# Design review: a minibinder against resolvase

The target is resolvase: MDRALERFGQHVTDHLSPSTVKRIVAGNGKAEKEDVAEEVRKLLGLPLDHVFASDDESDACAVVLAWLIQNGVIDT

The starting design is an 82-residue minibinder: SEDPNREFTQEDADAFLAALDELEKAEPKFARSVGIVKPVIRLLMRKGKNPNFGVVMSALLYLVEQLMGKKAADFVRRKLGP

Structure prediction before any mutation:
Amino acid sequence: MDRALERFGQHVTDHLSPSTVKRIVAGNGKAEKEDVAEEVRKLLGLPLDHVFASDDESDACAVVLAWLIQNGVIDT
Amino acid sequence: SEDPNREFTQEDADAFLAALDELEKAEPKFARSVGIVKPVIRLLMRKGKNPNFGVVMSALLYLVEQLMGKKAADFVRRKLGP
């Protein structure tokens, strides 16, 4: 367990491409960043006008959500 | 000594939420990012299906690191340590 946290980033890279994240979160592997951010807001119950500090912030949320969905942790 | 394949429970979620509160108290600039991580935890508890402890902990700590940096993730990890 102790080293699992250090390897999480590599595991995500090995198993989740950008298009796969988009497909899981937004239902479309070619979704625009705005469409993905919208689905992140919906999934998390954030305000519809929530402003992510950067594209990196919304992308990190999307990656984590996609990974949790892919691993069967969360049903959508 | 923790089994990484055990269930991530509501008790674990509450401990993580408390660690985030401590982080925000120590570094108020992280209030915005803490406000993003907490909904992920709540979603997991609302819609989670037998959530694996190691999988969930790794995901949550990755998110903390990506949003707030490695020092913040280390802080949270230490608060959860025992």

All structures and outcomes described here are computed predictions, and none has been measured.

## Trial 1. Binder Lys47 and Leu63

With tyrosine in place of Lys47 and methionine in place of Leu63, the design ranks worse than the start, which remains the incumbent. On binder helix 3, Leu63 rests against the target's Ala60, Cys61 and Val64, and methionine lets go of Ala60. Position 47, on helix 2, only grazes the target with either residue. Flexible methionine may fit this nonpolar patch less snugly, but the edits are not separated.

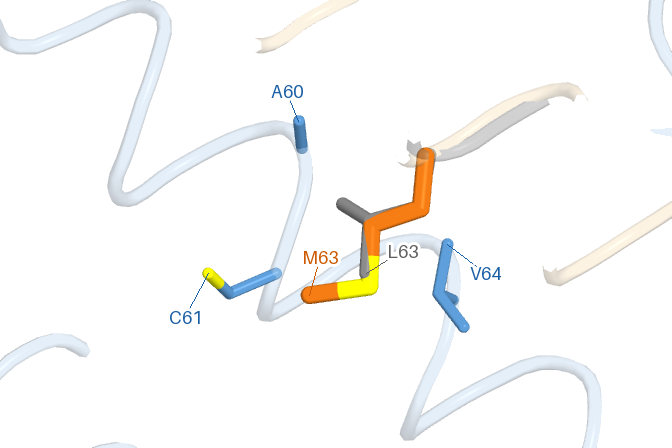
Methionine (orange) in place of binder Leu63 (gray), with the target's Ala60, Cys61 and Val64 in blue. These views use one predicted model apiece and draw its polar contacts as dashes; some don't hold up in repeat predictions, and the text doesn't count them.

## Trial 2. Binder Leu61

Isoleucine in place of Leu61 is predicted to be harmless, and the incumbent stays. The leucine, on helix 3, touches the target's Leu5, whereas isoleucine finds no lasting partner. That contact therefore appears to contribute little.

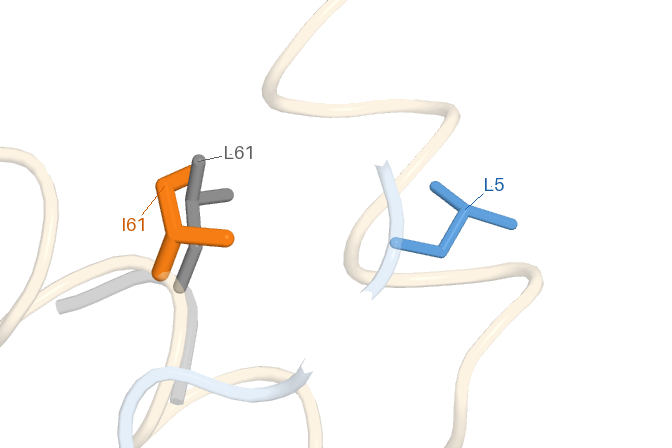
Isoleucine in place of binder Leu61, with the target's Leu5.

## Trial 3. Binder Leu43 and Leu67

Alanine in place of Leu43 and phenylalanine in place of Leu67 are together expected to hurt, and both are dropped. On helix 2, position 43 trades the target's Ile74 for the target's Leu44. On helix 3, the phenylalanine keeps the target's Glu57 and adds Ala60 and Cys61. Lost nonpolar bulk at 43 may outweigh this wider reach, though either edit could be responsible.

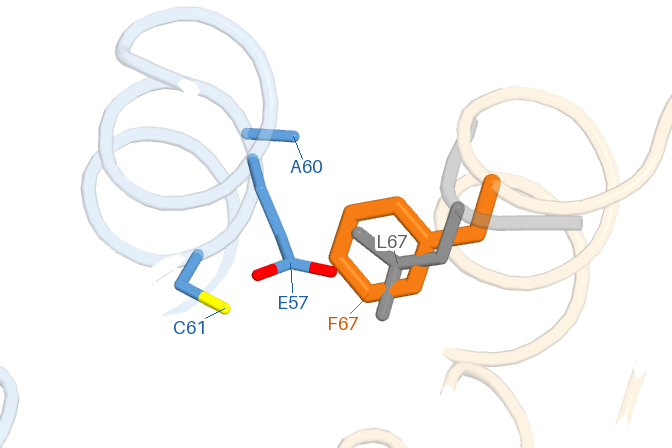
Phenylalanine in place of binder Leu67, with the target's Glu57, Ala60 and Cys61.

## Trial 4. Binder Leu44 and Phe53

Phenylalanine in place of Leu44, with isoleucine in place of Phe53, ranks worse and is not kept. Binder Leu44, on helix 2, lies against the target's Leu68 and Ile74; the ring retains both and adds Val73. Position 53 has no stable contact before or after. The contacts do not explain the decline.

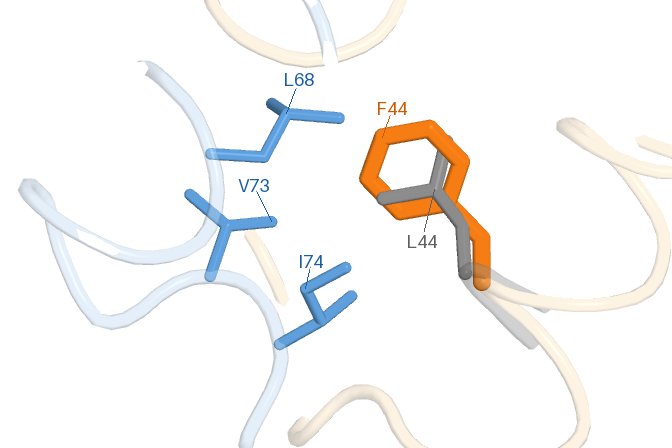
Phenylalanine in place of binder Leu44, with the target's Leu68, Val73 and Ile74.

## Trial 5. Binder Leu43 and Leu63

Given valine in place of Leu43 and arginine in place of Leu63, the design is predicted to bind far worse and is set aside. It cannot be placed reliably on the target, so there are no new contacts to read. A plausible cause is the charge brought to the target's Ala60, Cys61 and Val64, where arginine would shed water with little compensation. The valine may also contribute.

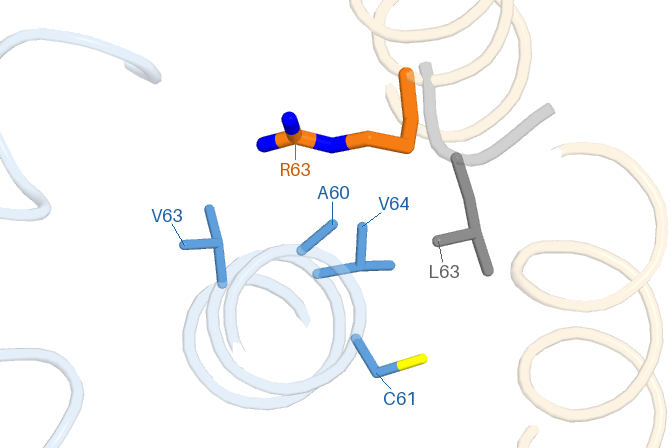
Arginine in place of binder Leu63, with the target's Ala60, Cys61, Val63 and Val64.

## Trial 6. Binder Leu43 and Val55

Valine in place of Leu43, now with methionine in place of Val55, ranks about level with the incumbent, which stays. Position 43 shifts from the target's Ile74 to the target's Leu44. On helix 3, the longer methionine turns a marginal position into one that meets the target's Trp67 and Asn71. Unless methionine masks a loss, valine is tolerated, which points to arginine as the main problem in trial 5.

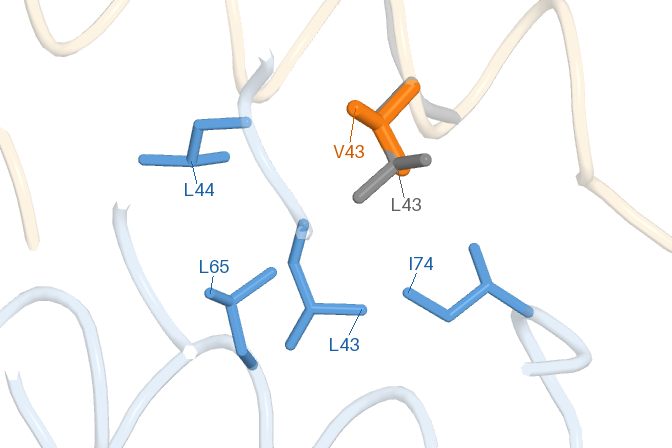
Valine in place of binder Leu43, with the target's Leu43, Leu44, Leu65 and Ile74.

## Trial 7. Binder Phe53

Histidine in place of Phe53 is expected neither to help nor to hurt, and is not adopted. Neither ring at this helix 3 position holds a contact with the target, which probably explains why a more polar one is tolerated.

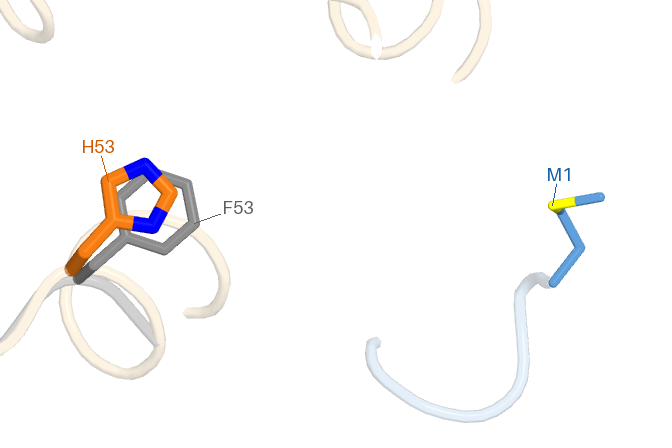
Histidine in place of binder Phe53, with the target's Met1.

## Trial 8. Binder Leu44

Tyrosine in place of Leu44 is predicted to be harmful, so leucine stays. The side chain keeps the target's Ile74 but exchanges Leu68 for Val73, while binder Lys47 gains a backbone hydrogen bond with the target's Asp75. Phenylalanine retains the target's Leu68 in trial 4, and that design also ranks worse, so an awkward fit for aromatic rings is a likelier shared cause than the lost contact.

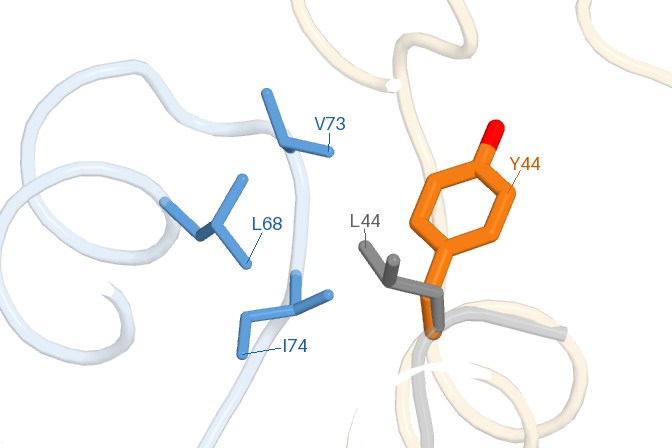
Tyrosine in place of binder Leu44, with the target's Leu68, Val73 and Ile74.

## Trial 9. Binder Ile36

With leucine in place of Ile36, the design ranks better and becomes the incumbent. On helix 2, isoleucine leans only on the target's Glu57, while leucine also reaches Leu46 and Cys61. The two side chains are the same size, but leucine branches farther from the backbone, which probably carries its methyl groups onto this nonpolar surface.

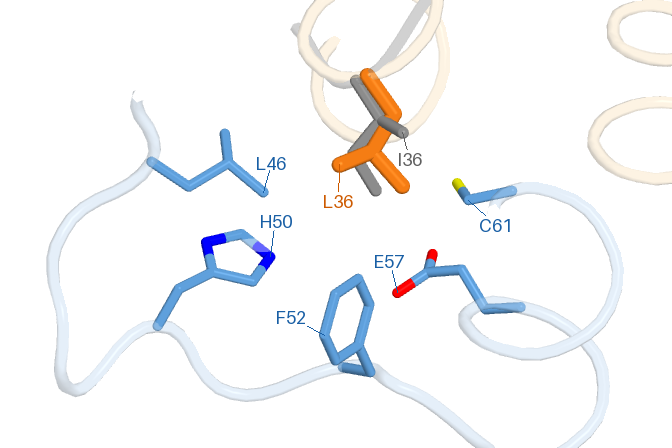
Leucine in place of binder Ile36, with the target's Leu46, His50, Phe52, Glu57 and Cys61.

## Trial 10. Binder Leu36 and Ala59

Phenylalanine in place of Leu36 and tryptophan in place of Ala59 rank far worse together, and neither is kept. The phenylalanine adds the target's Leu44 and Phe52 to leucine's partners. On helix 3, position 59 leaves the target's Phe8 and Leu68 for Val12, Val63, Val64 and Trp67. Meanwhile binder Arg32 loses the target's Ala53 and its salt bridge to Glu57, and binder Tyr62 loses the target's Phe8. One or both large rings may be pushing neighbours out of position.

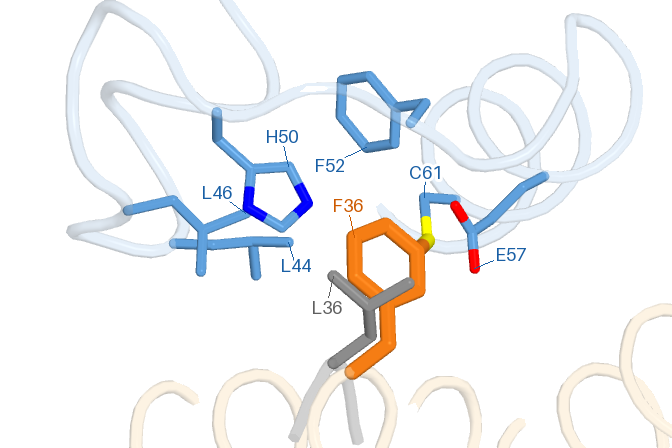
Phenylalanine in place of binder Leu36, with the target's Leu44, Leu46, Phe52, Glu57 and Cys61.

## Trial 11. Binder Lys47 and Leu63

A design with alanine in place of Lys47 and lysine in place of Leu63 is predicted to bind far worse, and the incumbent stands. Alanine settles against the target's Ile74, while lysine keeps the target's Cys61 and Val64 but loses Ala60. Binder Gln66 also leaves Ala60, and binder Lys49 loses its backbone hydrogen bond to the target's Val73. As in trial 5, charge on a nonpolar patch is the likely cause, though it is not isolated.

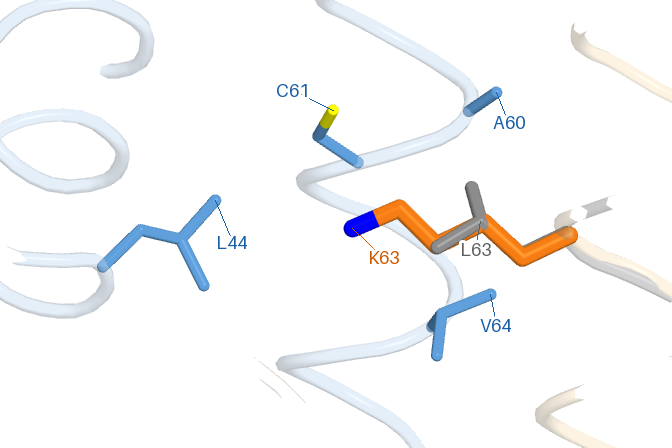
Lysine in place of binder Leu63, with the target's Leu44, Ala60, Cys61 and Val64.

## Trial 12. Binder Ala59

Leucine in place of Ala59 ranks about the same and is not carried forward. It keeps the target's Phe8 and Leu68 and adds Val64 and Trp67. However, binder Leu63 loses the target's Cys61, and binder Gln66 loses the target's Ala60. There seems to be room for a medium side chain, with gains and losses perhaps cancelling.

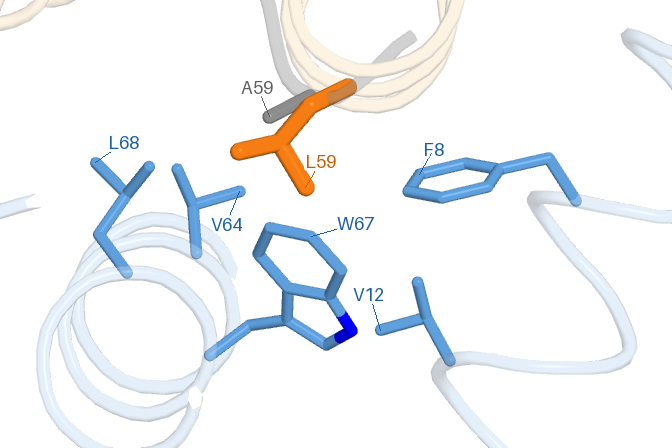
Leucine in place of binder Ala59, with the target's Phe8, Val12, Val64, Trp67 and Leu68.

## Trial 13. Binder Lys47 and Tyr62

Arginine in place of Lys47 and tryptophan in place of Tyr62 are predicted to be harmless as a pair, leaving the incumbent unchanged. Position 47, previously marginal, now hydrogen bonds to the backbone of the target's Asp75. On helix 3, tryptophan covers the target's Phe8, Gly9 and Val64, as tyrosine does, plus Ala60 and Val63. Glycine's lack of a side chain plausibly leaves space for either ring, but the added contacts bring no evident advantage.

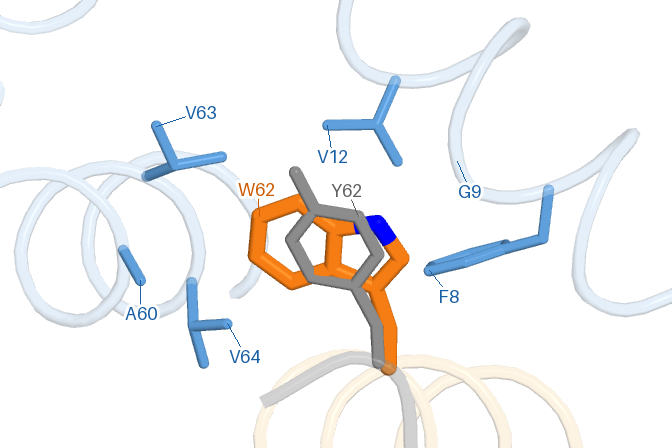
Tryptophan in place of binder Tyr62, with the target's Phe8, Gly9, Ala60, Val63 and Val64.

## Trial 14. Binder Arg32

Glycine in place of Arg32 leaves the ranking essentially unchanged, and arginine stays. From helix 2, arginine hydrogen bonds to the backbone of the target's Val51, lies against Ala53 and forms a salt bridge with Glu57. Glycine gives up all of this. These polar interactions may do little more than repay the cost of displacing water.

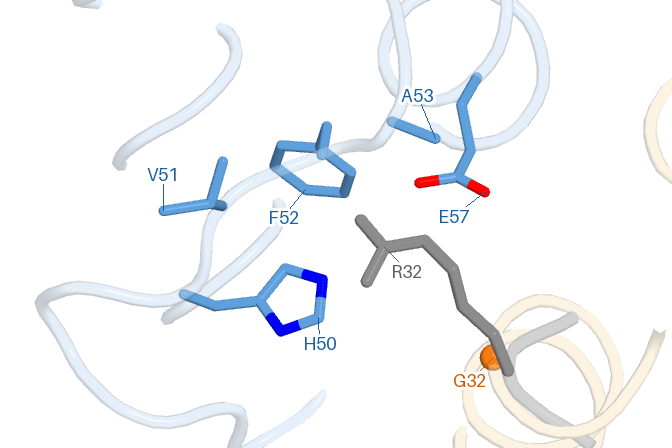
Glycine in place of binder Arg32, with the target's Val51, Ala53 and Glu57.

## Trial 15. Binder Glu65

Serine in place of Glu65 is predicted to be harmless and is not retained. Either residue on helix 3 only brushes the target's Leu5, so size and charge appear to matter little here. Binder Gln66 loses the target's Ala60 without an evident penalty.

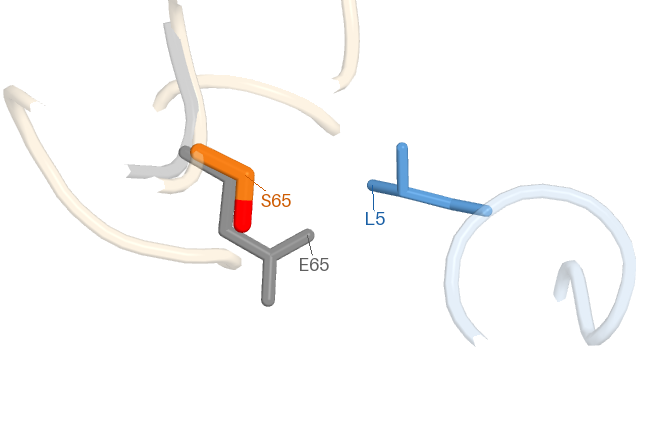
Serine in place of binder Glu65, with the target's Leu5.

## Trial 16. Binder Leu43

Phenylalanine in place of Leu43 is expected to hurt, and the incumbent holds. The ring keeps the target's Ile74 and reaches the target's Leu43 and Leu65. Nearby, binder Leu44 loses the target's Leu68, and binder Lys47 gains a backbone hydrogen bond with the target's Asp75. The extra bulk may shift helix 2 into a less favorable fit.

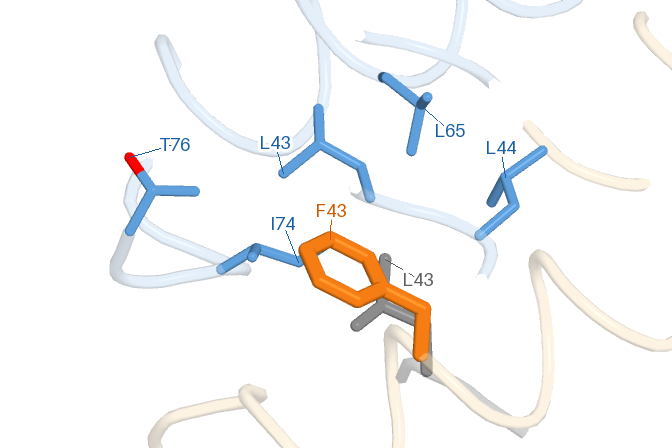
Phenylalanine in place of binder Leu43, with the target's Leu43, Leu44, Leu65 and Ile74.

## Trial 17. Binder Pro51 and Pro82

With arginine in place of Pro51 and valine in place of Pro82, the design is predicted to bind better, and both edits enter the incumbent. Both positions lie in loops. Position 51 skims the target's Val73 before and after, and the terminal valine gains only a glancing touch with the target's Asp2. These contacts do not explain the gain. Removing proline may relax the backbone, but neither edit can be credited alone.

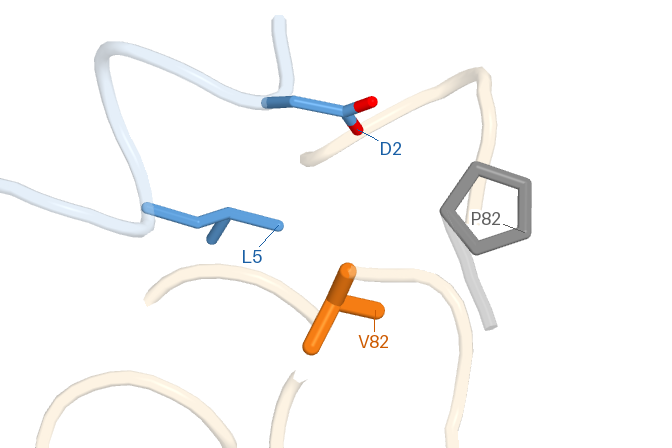
Valine in place of binder Pro82, with the old binder laid onto the new pose and the target's Asp2 and Leu5 drawn.

## Trial 18. Binder Lys49 and Leu67

Arginine in place of Lys49, with phenylalanine in place of Leu67, ranks about even with the incumbent, and neither is adopted. In its loop, arginine preserves lysine's backbone hydrogen bond to the target's Val73 and salt bridge to Asp75. Phenylalanine keeps the target's Glu57 and adds Ala60, while binder Leu63 loses the target's Cys61. The ring's apparent tolerance here suggests that alanine at 43 is the costlier edit in trial 3.

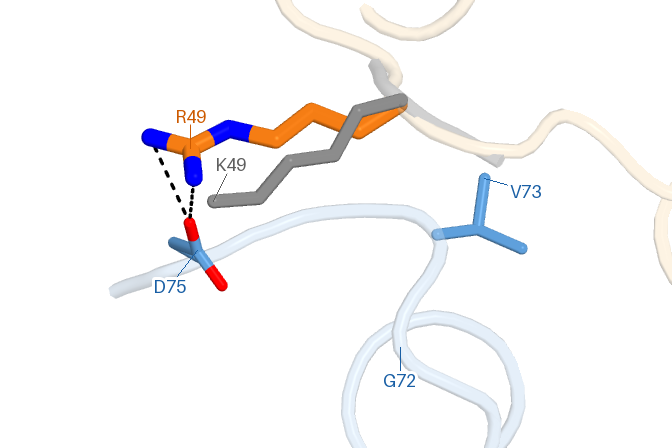
Arginine in place of binder Lys49, with the target's Gly72, Val73 and Asp75.

## The best design and what the target wants

The best design comes from trial 17 and carries leucine in place of Ile36, arginine in place of Pro51 and valine in place of Pro82. It ranks far better than the start, and its interface is predicted with confidence.

Its sequence is: SEDPNREFTQEDADAFLAALDELEKAEPKFARSVGLVKPVIRLLMRKGKNRNFGVVMSALLYLVEQLMGKKAADFVRRKLGV

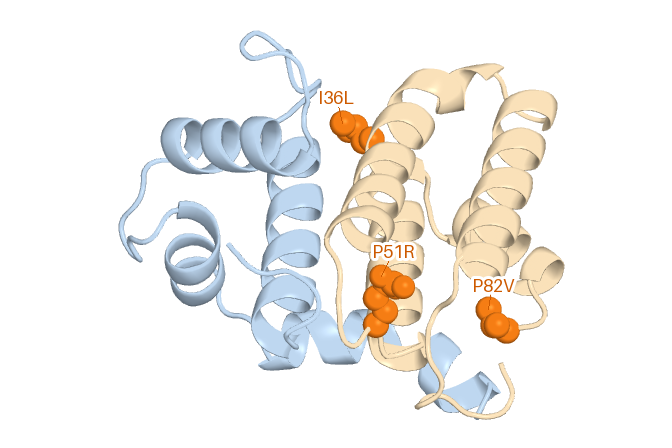
The whole final complex, with the target pale blue, the binder pale orange and side chains that differ from the start as orange spheres.

The predictions favor medium aliphatic side chains where binder helices 2 and 3 meet the target. Leucine at 36, against the target's Leu46, Glu57 and Cys61, is the only edit expected to help on its own. Leucine at 63 suits the target's Ala60, Cys61 and Val64; every design that replaces it ranks worse, although each carries a second edit. Leucine is also favored at binder positions 43 and 44, with valine apparently acceptable at 43, even though 44 is not among the final design's main contacts.

Around this core, the predictions accept tyrosine or tryptophan at binder position 62, over the target's Phe8 and Gly9, and alanine or leucine at binder position 59. Lysine or arginine at 49 pairs with the target's Asp75. Binder Val40, Val56, Ser58 and Gln66 also contact the target but are untested. The two proline replacements are favored as a pair, while binder positions 32, 53, 55, 61, 65 and 67 each tolerate at least one substitution.

The predictions disfavor positive charge at binder position 63, aromatic rings at 43 or 44, large rings at 36 and 59 together, and probably alanine at 43. Bulkier side chains often touch more of this target without ranking better, so shape appears to matter more than reach.